Residue replacements in a minibinder against an Arabidopsis MI domain

The target was the MI domain of MA3 domain-containing translation regulatory factor 3 from Arabidopsis thaliana.

Target sequence: DYKKAAASIINEYFSTGDVDVAAADLIELGSSEYHPYFIKRLVSVAMDRHDKEKEMASVLLSALYADVINPNQIRDGFVLLLESADDFVVDIPDAVNVLALFLARAVVDDILPPAFLPRAAK

Starting minibinder sequence: MSKEEIFEKKVKNFYGSASGLKPKKGSSFLDIRKQNKERRKKAKEILKDPELKELFIEVLKNL

Predicted complex (target, then binder):
């Protein structure tokens, strides 16, 4: 099932740091319509980890962009994260700031259009 | 100018200065680390602008 496979890919990636293996595993997993869930899961796990893993998550997203995960899926993944923000705050007091940093990094990495943020904030 | 137009203009200034630093295939390990460090720093600098930070926070509050 996609959820178990995504969790396995993410855990192995955080253990090894191997972007190419993670990308290949995600391509082999297929079911590309669920890739926004992969993005949500990746960032959610990273939010509970140290700064190293948070950086690794941002690096992986940029590496997957366009080749494995298209721009609309990146946006949809962040929408899922924003919809879950109230849940994250229960366990992670600074979740808002951490998510804001992930959003800003995505914009800087040119994988999230800047216009997305004003439209989402209406 | 609306908040959206101000945001896009400010990000465009940051975007133009940082986009050429994106890692490419074949870059050395040290070059990739330097570029990632600079991109992380720039993301933090965007959040130091109170108007930009407010827009990020509004996104988190409203969706």
């Amino acid at each position: 099932d996609y959820k178990k496979a995504a969790a396995s890919i993410i855990n192995e990636y955080f253990s090894t740091g191997d972007v190419d293996v993670a990308a290949a595993d995600l391509i082999e997993l297929g079911s590309s319509e669920y890739h926004p869930y992969f993005i949500k899961r990746l960032v959610s796990v990273a939010m509970d980890r140290h700064d190293k893993e948070k950086e690794m998550a941002s690096v992986l997203l940029s590496a997957l962009y366009a080749d494995v995960i298209n721009p609309n899926q990146i946006r949809d993944g962040f929408v899922l994260l924003l919809e879950s923000a109230d849940d994250f705050v229960v366990d992670i007091p600074d979740a808002v700031n951490v998510l804001a940093l992930f959003l800003a990094r995505a914009v800087v990495d040119d994988i999230l259009p800047p216009a997305f943020l004003p439209r989402a904030a209406k | 100018m609306s908040k959206e137009e101000i945001f896009e203009k400010k990000v465009k200034n940051f975007y133009g200065s940082a986009s050429g630093l994106k890692p490419k295939k074949g870059s050395s390990f040290l070059d990739i680390r330097k570029q990632n460090k600079e991109r992380r720093k720039k993301a933090k600098e965007i959040l130091k602008d109170p108007e930009l930070k407010e827009l990020f926070i509004e996104v988190l509050k409203n969706l």

All structures and binding effects described here were predicted by computation, and none was measured in a laboratory.

The first mutant, Asn36Met/Val59Ile/Asn62Val, had reduced predicted binding relative to its parent, the starting design. One replacement lay in the binder's second helix and two in its third. Neither design could be placed reliably on the target, so there were no contacts to explain the difference. The parent was kept.

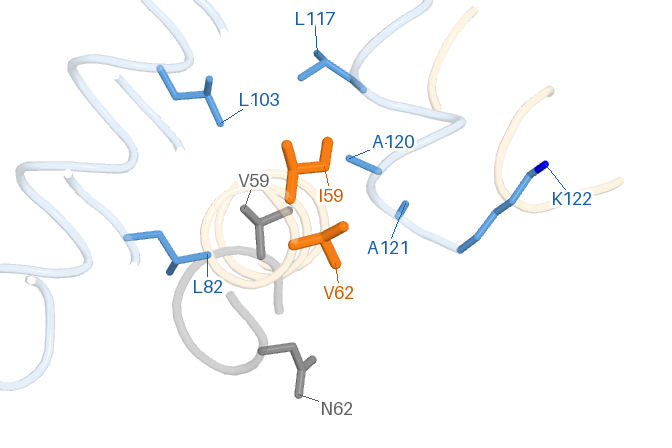
Binder Val59Ile and Asn62Val near target Leu82, Leu117 and Ala121, with old side chains gray, new ones orange and target residues blue. Each close-up shows one of several predicted models, with close polar atoms joined by dashes; only those that persist from model to model count as bonds in the text.

Leu60Ala, in the third helix, improved predicted binding. The binder now took up a defined position, with its Ala60 against target Val96, Leu99 and Ala100. A methyl group probably let the helix settle onto this nonpolar patch more easily than the bulkier leucine had. This mutant became the parent.

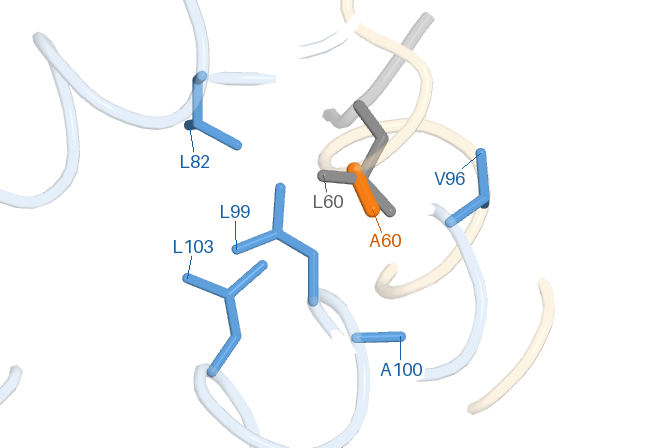
Binder Leu60Ala with target Leu82, Val96, Leu99, Ala100 and Leu103.

With Ser19Tyr/Glu58Tyr/Val59Phe, predicted binding was reduced, and the binder again lacked a reliable placement. In the parent, binder Val59 had nestled among target Leu82, Leu103, Leu117, Ala120 and Ala121, while binder Glu58 had touched target Ala121 and loop residue Ser19 had grazed target Asp110. A phenyl ring may have overfilled the space around position 59, but three aromatic residues arrived together. None was retained.

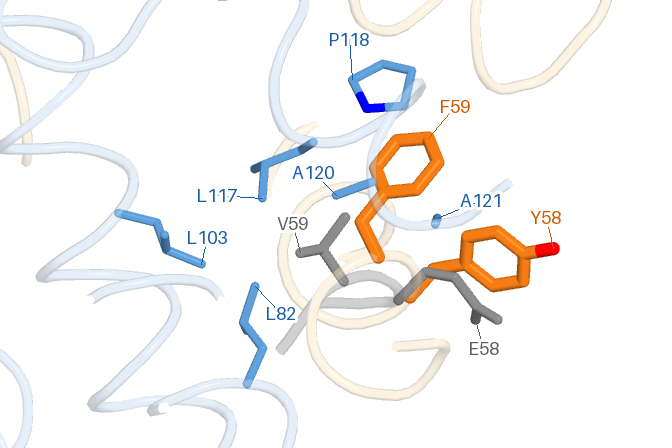
Binder Val59Phe and Glu58Tyr with target Leu82, Leu103, Leu117 and Ala121.

Pro23Ser/Arg40Lys/Val59Ala left predicted binding essentially unchanged. Binder Ala59 reached only target Leu117, binder Lys40 touched target Glu55 without arginine's salt bridge, and loop position 23 still had no lasting contact. New contacts from the binder's loop to target Asp67, Val108 and Asp109 may have offset the losses. The parent stayed.

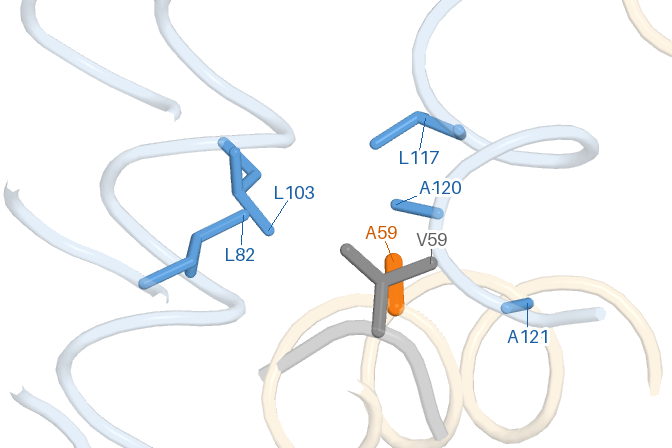
Binder Val59Ala with target Leu82, Leu103, Leu117, Ala120 and Ala121.

Tyr15Ile/Arg39Lys/Leu55Thr improved predicted binding and was carried forward. In the binder's first helix, Ile15 kept target Val108 but gave up Val107. In the second, Lys39 preserved the salt bridge to target Asp109, and in the third, Thr55 kept target Leu117 but gave up Pro118. All three side chains were smaller and may have fitted more easily, although the contacts themselves did not explain the gain or single out a replacement.

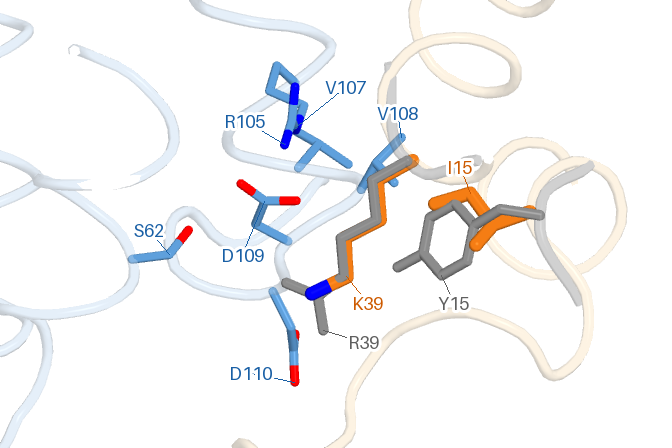
Binder Arg39Lys and Tyr15Ile with target Arg105, Val107, Val108 and Asp109.

For Asn36Gly/Val59Ala/Leu63Asn, predicted binding was about the same as the parent's, and the mutant was set aside. Binder positions 36 and 63 only brushed the target before and after. Binder Ala59 lost target Leu82 and Leu103 but held Leu117, Ala120 and Ala121, while the binder's loop gained contacts. Valine's extra reach again seemed dispensable.

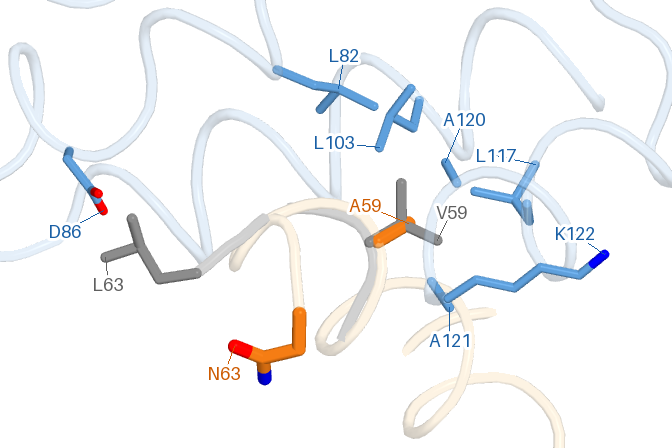
Binder Val59Ala and Leu63Asn with target Leu82, Asp86, Leu117, Ala121 and Lys122.

Ile15Tyr/Thr55Val/Leu63Ala reduced predicted binding. Binder Tyr15 regained target Val107 and hydrogen-bonded to its backbone, binder Val55 added target Pro118, and binder Ala63 met target Leu82. These added contacts did not account for the decline. The mutant had restored tyrosine at 15 and a nonpolar residue at 55, so it may have undone part of the earlier gain. It was dropped.

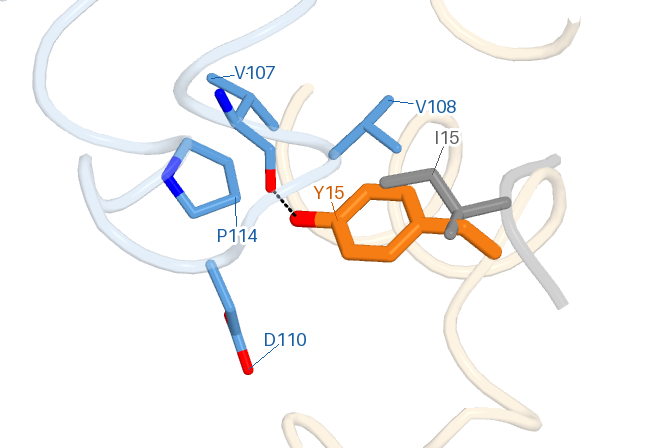
Binder Ile15Tyr with target Val107, Val108, Asp110 and Pro114.

With Lys24Tyr/Glu38Leu/Val59Ala, predicted binding was slightly improved, giving a new parent. In the binder's loop, Tyr24 rested on target Ala63, where lysine had found no stable partner. Binder position 38 stayed off the interface, and Ala59 kept only target Ala120 and Ala121. Elsewhere, binder Lys25 gained a salt bridge to target Asp67, Asn36 a hydrogen bond to target Arg105, and Ile46 a contact with target Ala104. The tyrosine ring may have anchored the loop, though it was never tested alone.

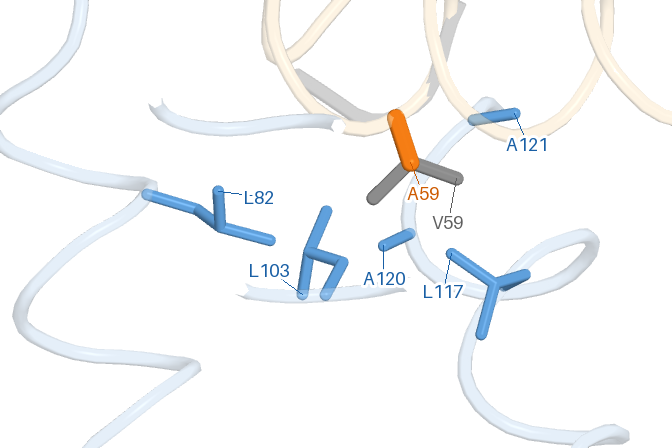
Binder Val59Ala beside target Leu82, Leu103, Leu117, Ala120 and Ala121.

Asn13Ser/Glu45Lys/Leu63Asn made no appreciable difference to predicted binding. Binder positions 13 and 45 had no persistent target contact in either form. At the binder's C-terminus, where leucine had made only glancing contact, Asn63 touched target Leu82 and hydrogen-bonded to the backbone of target Ala120. Against that, binder Ile46 lost target Ala104 and binder Ala60 lost target Ala100. The parent was retained.

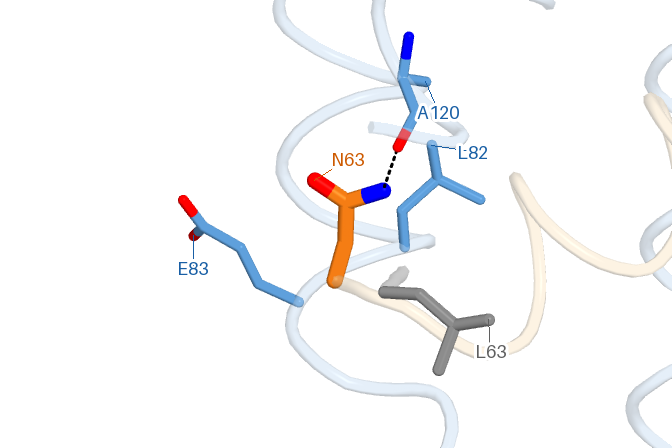
Binder Leu63Asn, with the old binder overlaid on the new pose, near target Leu82, Glu83 and Ala120.

The single replacement Arg40Ala left predicted binding effectively unchanged and was not adopted. Binder Arg40 had formed a salt bridge with target Glu55 while lying close to the positive charge of target Arg105. Alanine scarcely reached either. Removing an attraction and a repulsion together may have come out roughly even.

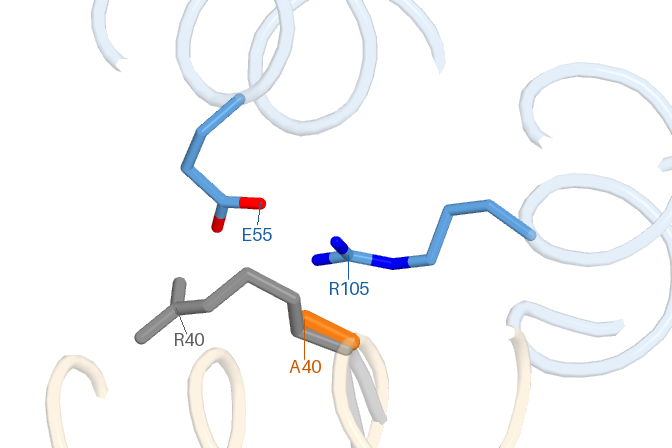
Binder Arg40Ala with target Glu55 and Arg105.

Thr55Val probably reduced predicted binding, so threonine stayed. The two side chains have nearly the same shape, and here both lay against target Leu117 and Pro118. Farther away, the salt bridge from binder Lys25 and the hydrogen bond from binder Asn36 disappeared, but Arg40Ala had lost both without evident cost. The site may have preferred a hydroxyl to a methyl group, for reasons the contacts did not reveal.

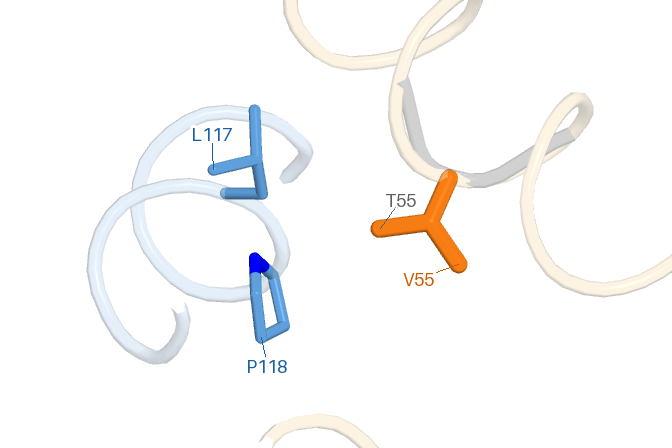
Binder Thr55Val with target Leu117 and Pro118.

After Leu30Glu, predicted binding was about unchanged. This binder loop position had no lasting target contact with either residue, which probably explained its tolerance of a charge. The loop exchanged one salt bridge for another, losing binder Lys25 to target Asp67 and gaining binder Lys22 to target Asp110. The parent was kept.

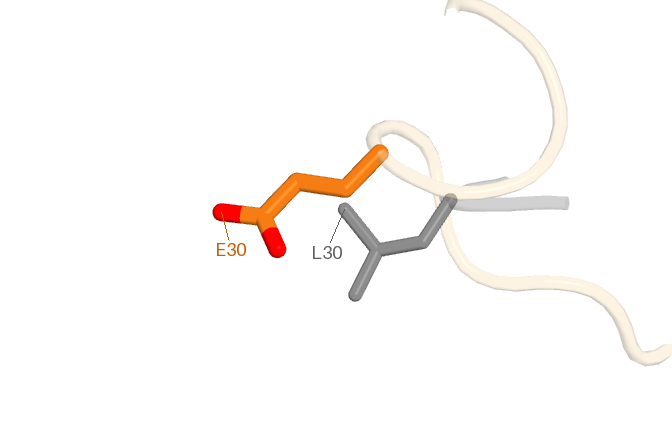
Binder Leu30Glu, with no target residue near enough to be drawn.

Leu47Met, in the second helix, reduced predicted binding and was discarded. Methionine touched the same target residues as leucine, Ala100, Leu101 and Ala104, so its partners offered no explanation. Leucine's branched end may have matched this nonpolar surface better than a longer, more flexible chain, which usually costs more to hold in place.

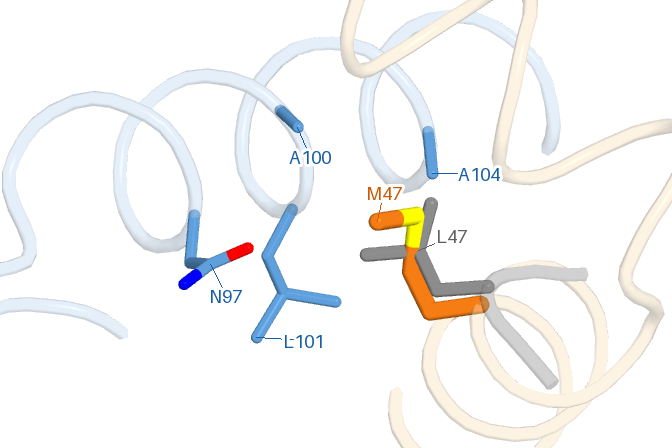
Binder Leu47Met with target Asn97, Ala100, Leu101 and Ala104.

The Arg40Glu/Ala59Val/Ala60Leu mutant showed reduced predicted binding. Binder Glu40 put a negative charge beside target Glu55 in place of the salt bridge. The larger binder Val59 and Leu60 both reached target Leu82, while binder Phe56 lost target Val107 and binder Ile46 lost target Ala104. Charge repulsion or a third helix displaced by extra bulk could have been responsible, the latter agreeing with the earlier Leu60Ala result. The parent stayed.

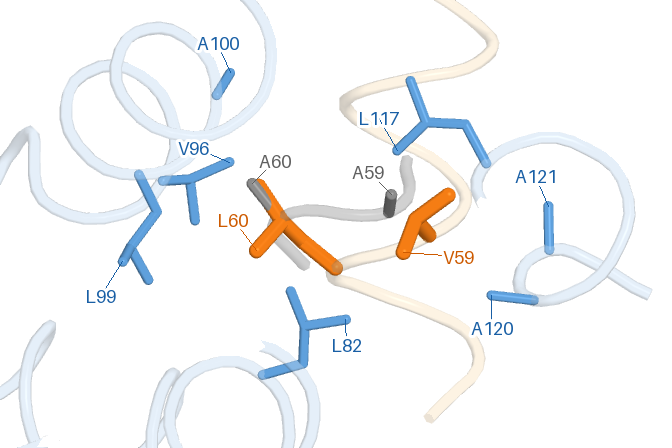
Binder Ala60Leu and Ala59Val with target Leu82, Val96, Leu99, Ala100 and Ala120.

With Glu4Asp/Ala43Val/Leu47Val, predicted binding was greatly reduced. In the binder's first helix, the shorter Asp4 kept target Pro118 but lost Arg119. Binder Val43 added target Val108 to alanine's partners, Ala104 and Arg105, whereas binder Val47 lost target Ala100 and Ala104 and held only Leu101. Binder Thr55 also came away from the target. Enlarging one side chain and shortening another a turn away may have unseated the second helix. All three replacements were dropped.

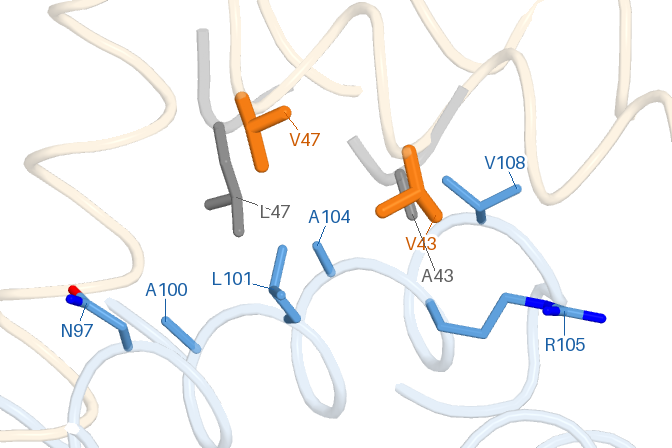
Binder Ala43Val and Leu47Val with target Ala100, Leu101, Ala104, Arg105 and Val108.

Arg40Asn/Lys44Trp/Leu63Gln left predicted binding much as it was. Binder Asn40 gave up the salt bridge to target Glu55, binder Trp44 lay on target Leu101, which lysine had only grazed, and binder Gln63 hydrogen-bonded to the backbone of target Lys122. These apparently peripheral contacts brought no net advantage, and the mutant was not kept.

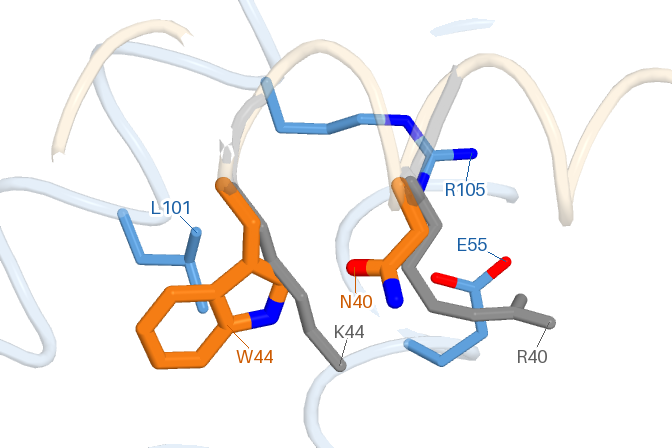
Binder Arg40Asn and Lys44Trp with target Glu55, Leu101 and Arg105.

The Ala18Leu/Gly26Glu/Leu63Asn mutant showed improved predicted binding and became the parent. The contacts gave little indication why. In the binder's loop, Leu18 just reached target Val108 and Glu26 had no regular partner, while terminal Asn63 lost leucine's faint contacts. Elsewhere, binder Lys44 settled on target Leu101 and binder Ile57 left target Val96. An effect on loop conformation was possible, but no single replacement could be credited.

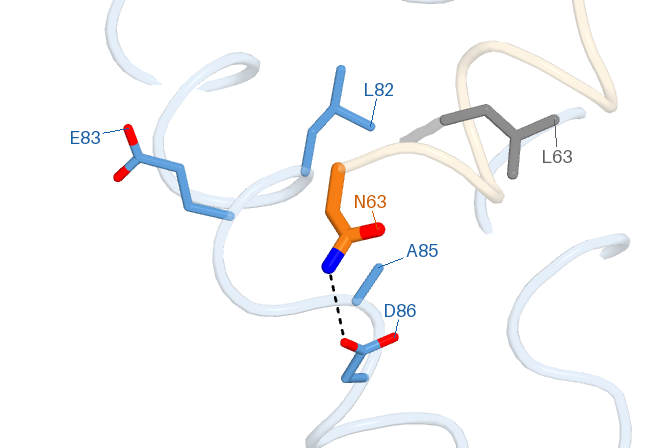
Binder Leu63Asn, with the old binder overlaid on the new pose, near target Leu82, Glu83, Ala85 and Asp86.

For Ser17Asp/Asn36Gly/Arg40Ala, predicted binding was essentially unchanged, and the parent remained. Binder position 17 stayed clear of the target, Gly36 lost the hydrogen bond to target Arg105, and Ala40 lost the salt bridge to target Glu55. Binder Tyr24 now hydrogen-bonded to target Arg105, perhaps compensating. As with Arg40Ala alone, the two lost polar links appeared expendable.

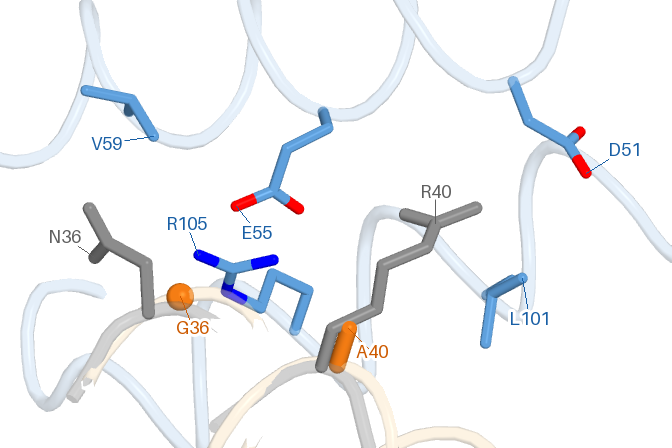
Binder Arg40Ala and Asn36Gly with target Glu55, Val59, Leu101 and Arg105.

Lys39Tyr/Thr55Glu/Ala60Leu greatly reduced predicted binding, and no dependable bound arrangement emerged. In the parent, binder Lys39 had lain along target Arg105, Val108 and Asp109, with binder Thr55 on target Leu117 and Pro118. The mutant removed a positive charge near an aspartate, put a carboxylate against nonpolar residues and restored bulk at position 60. Any of these could have contributed, and none was kept.

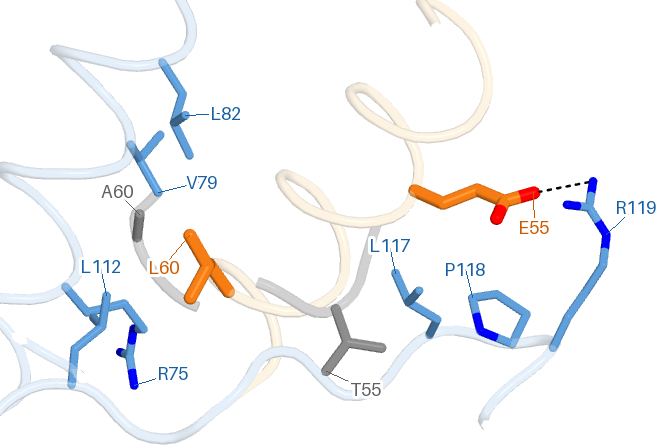
Binder Ala60Leu and Thr55Glu, with the old binder overlaid on the new pose, near target Leu82, Leu117 and Pro118.

The best design overall was the Ala18Leu/Gly26Glu/Leu63Asn mutant, which also inherited Leu60Ala, Tyr15Ile/Arg39Lys/Leu55Thr and Lys24Tyr/Glu38Leu/Val59Ala. Its predicted binding was greatly improved over the start, and its interface was modelled with moderate confidence.

Final minibinder sequence: MSKEEIFEKKVKNFIGSLSGLKPYKESSFLDIRKQNKLKRKKAKEILKDPELKETFIEAAKNN

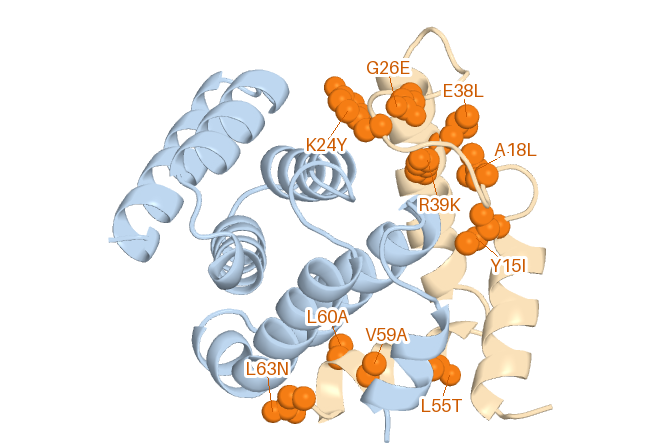
The final complex, with the target pale blue, the binder pale orange and side chains that differ from the start as orange spheres.

The predictions favored a close, mostly nonpolar fit across all three binder helices. The clearest preferences, each isolated by a single replacement, were a small alanine at binder position 60, facing target Val96, Leu99 and Ala100, and leucine at 47, facing target Ala100, Leu101 and Ala104. Threonine was probably preferred at 55, beside target Leu117 and Pro118. Alanine at 43 and 59, isoleucine at 15 against target Val107 and Val108, lysine at 39 near target Asp109, and tyrosine at 24 on target Val59, Ser62 and Ala63 were supported only by combined replacements. Binder Phe7 and Phe56 both lay against target Leu117 but were never varied, and the salt bridge from binder Glu4 to target Arg119 was not tested alone.

Binder positions 30, 36, 44 and 63 appeared tolerant, as did 40 with neutral or positive residues. The predictions disfavored leucine at 60 and methionine at 47, along with combinations that put an aromatic ring at 59, valine at 43 and 47, or a negative charge at 40 or 55. On the whole they favored side chains sized to the target's nonpolar surface over those that simply touched more of it.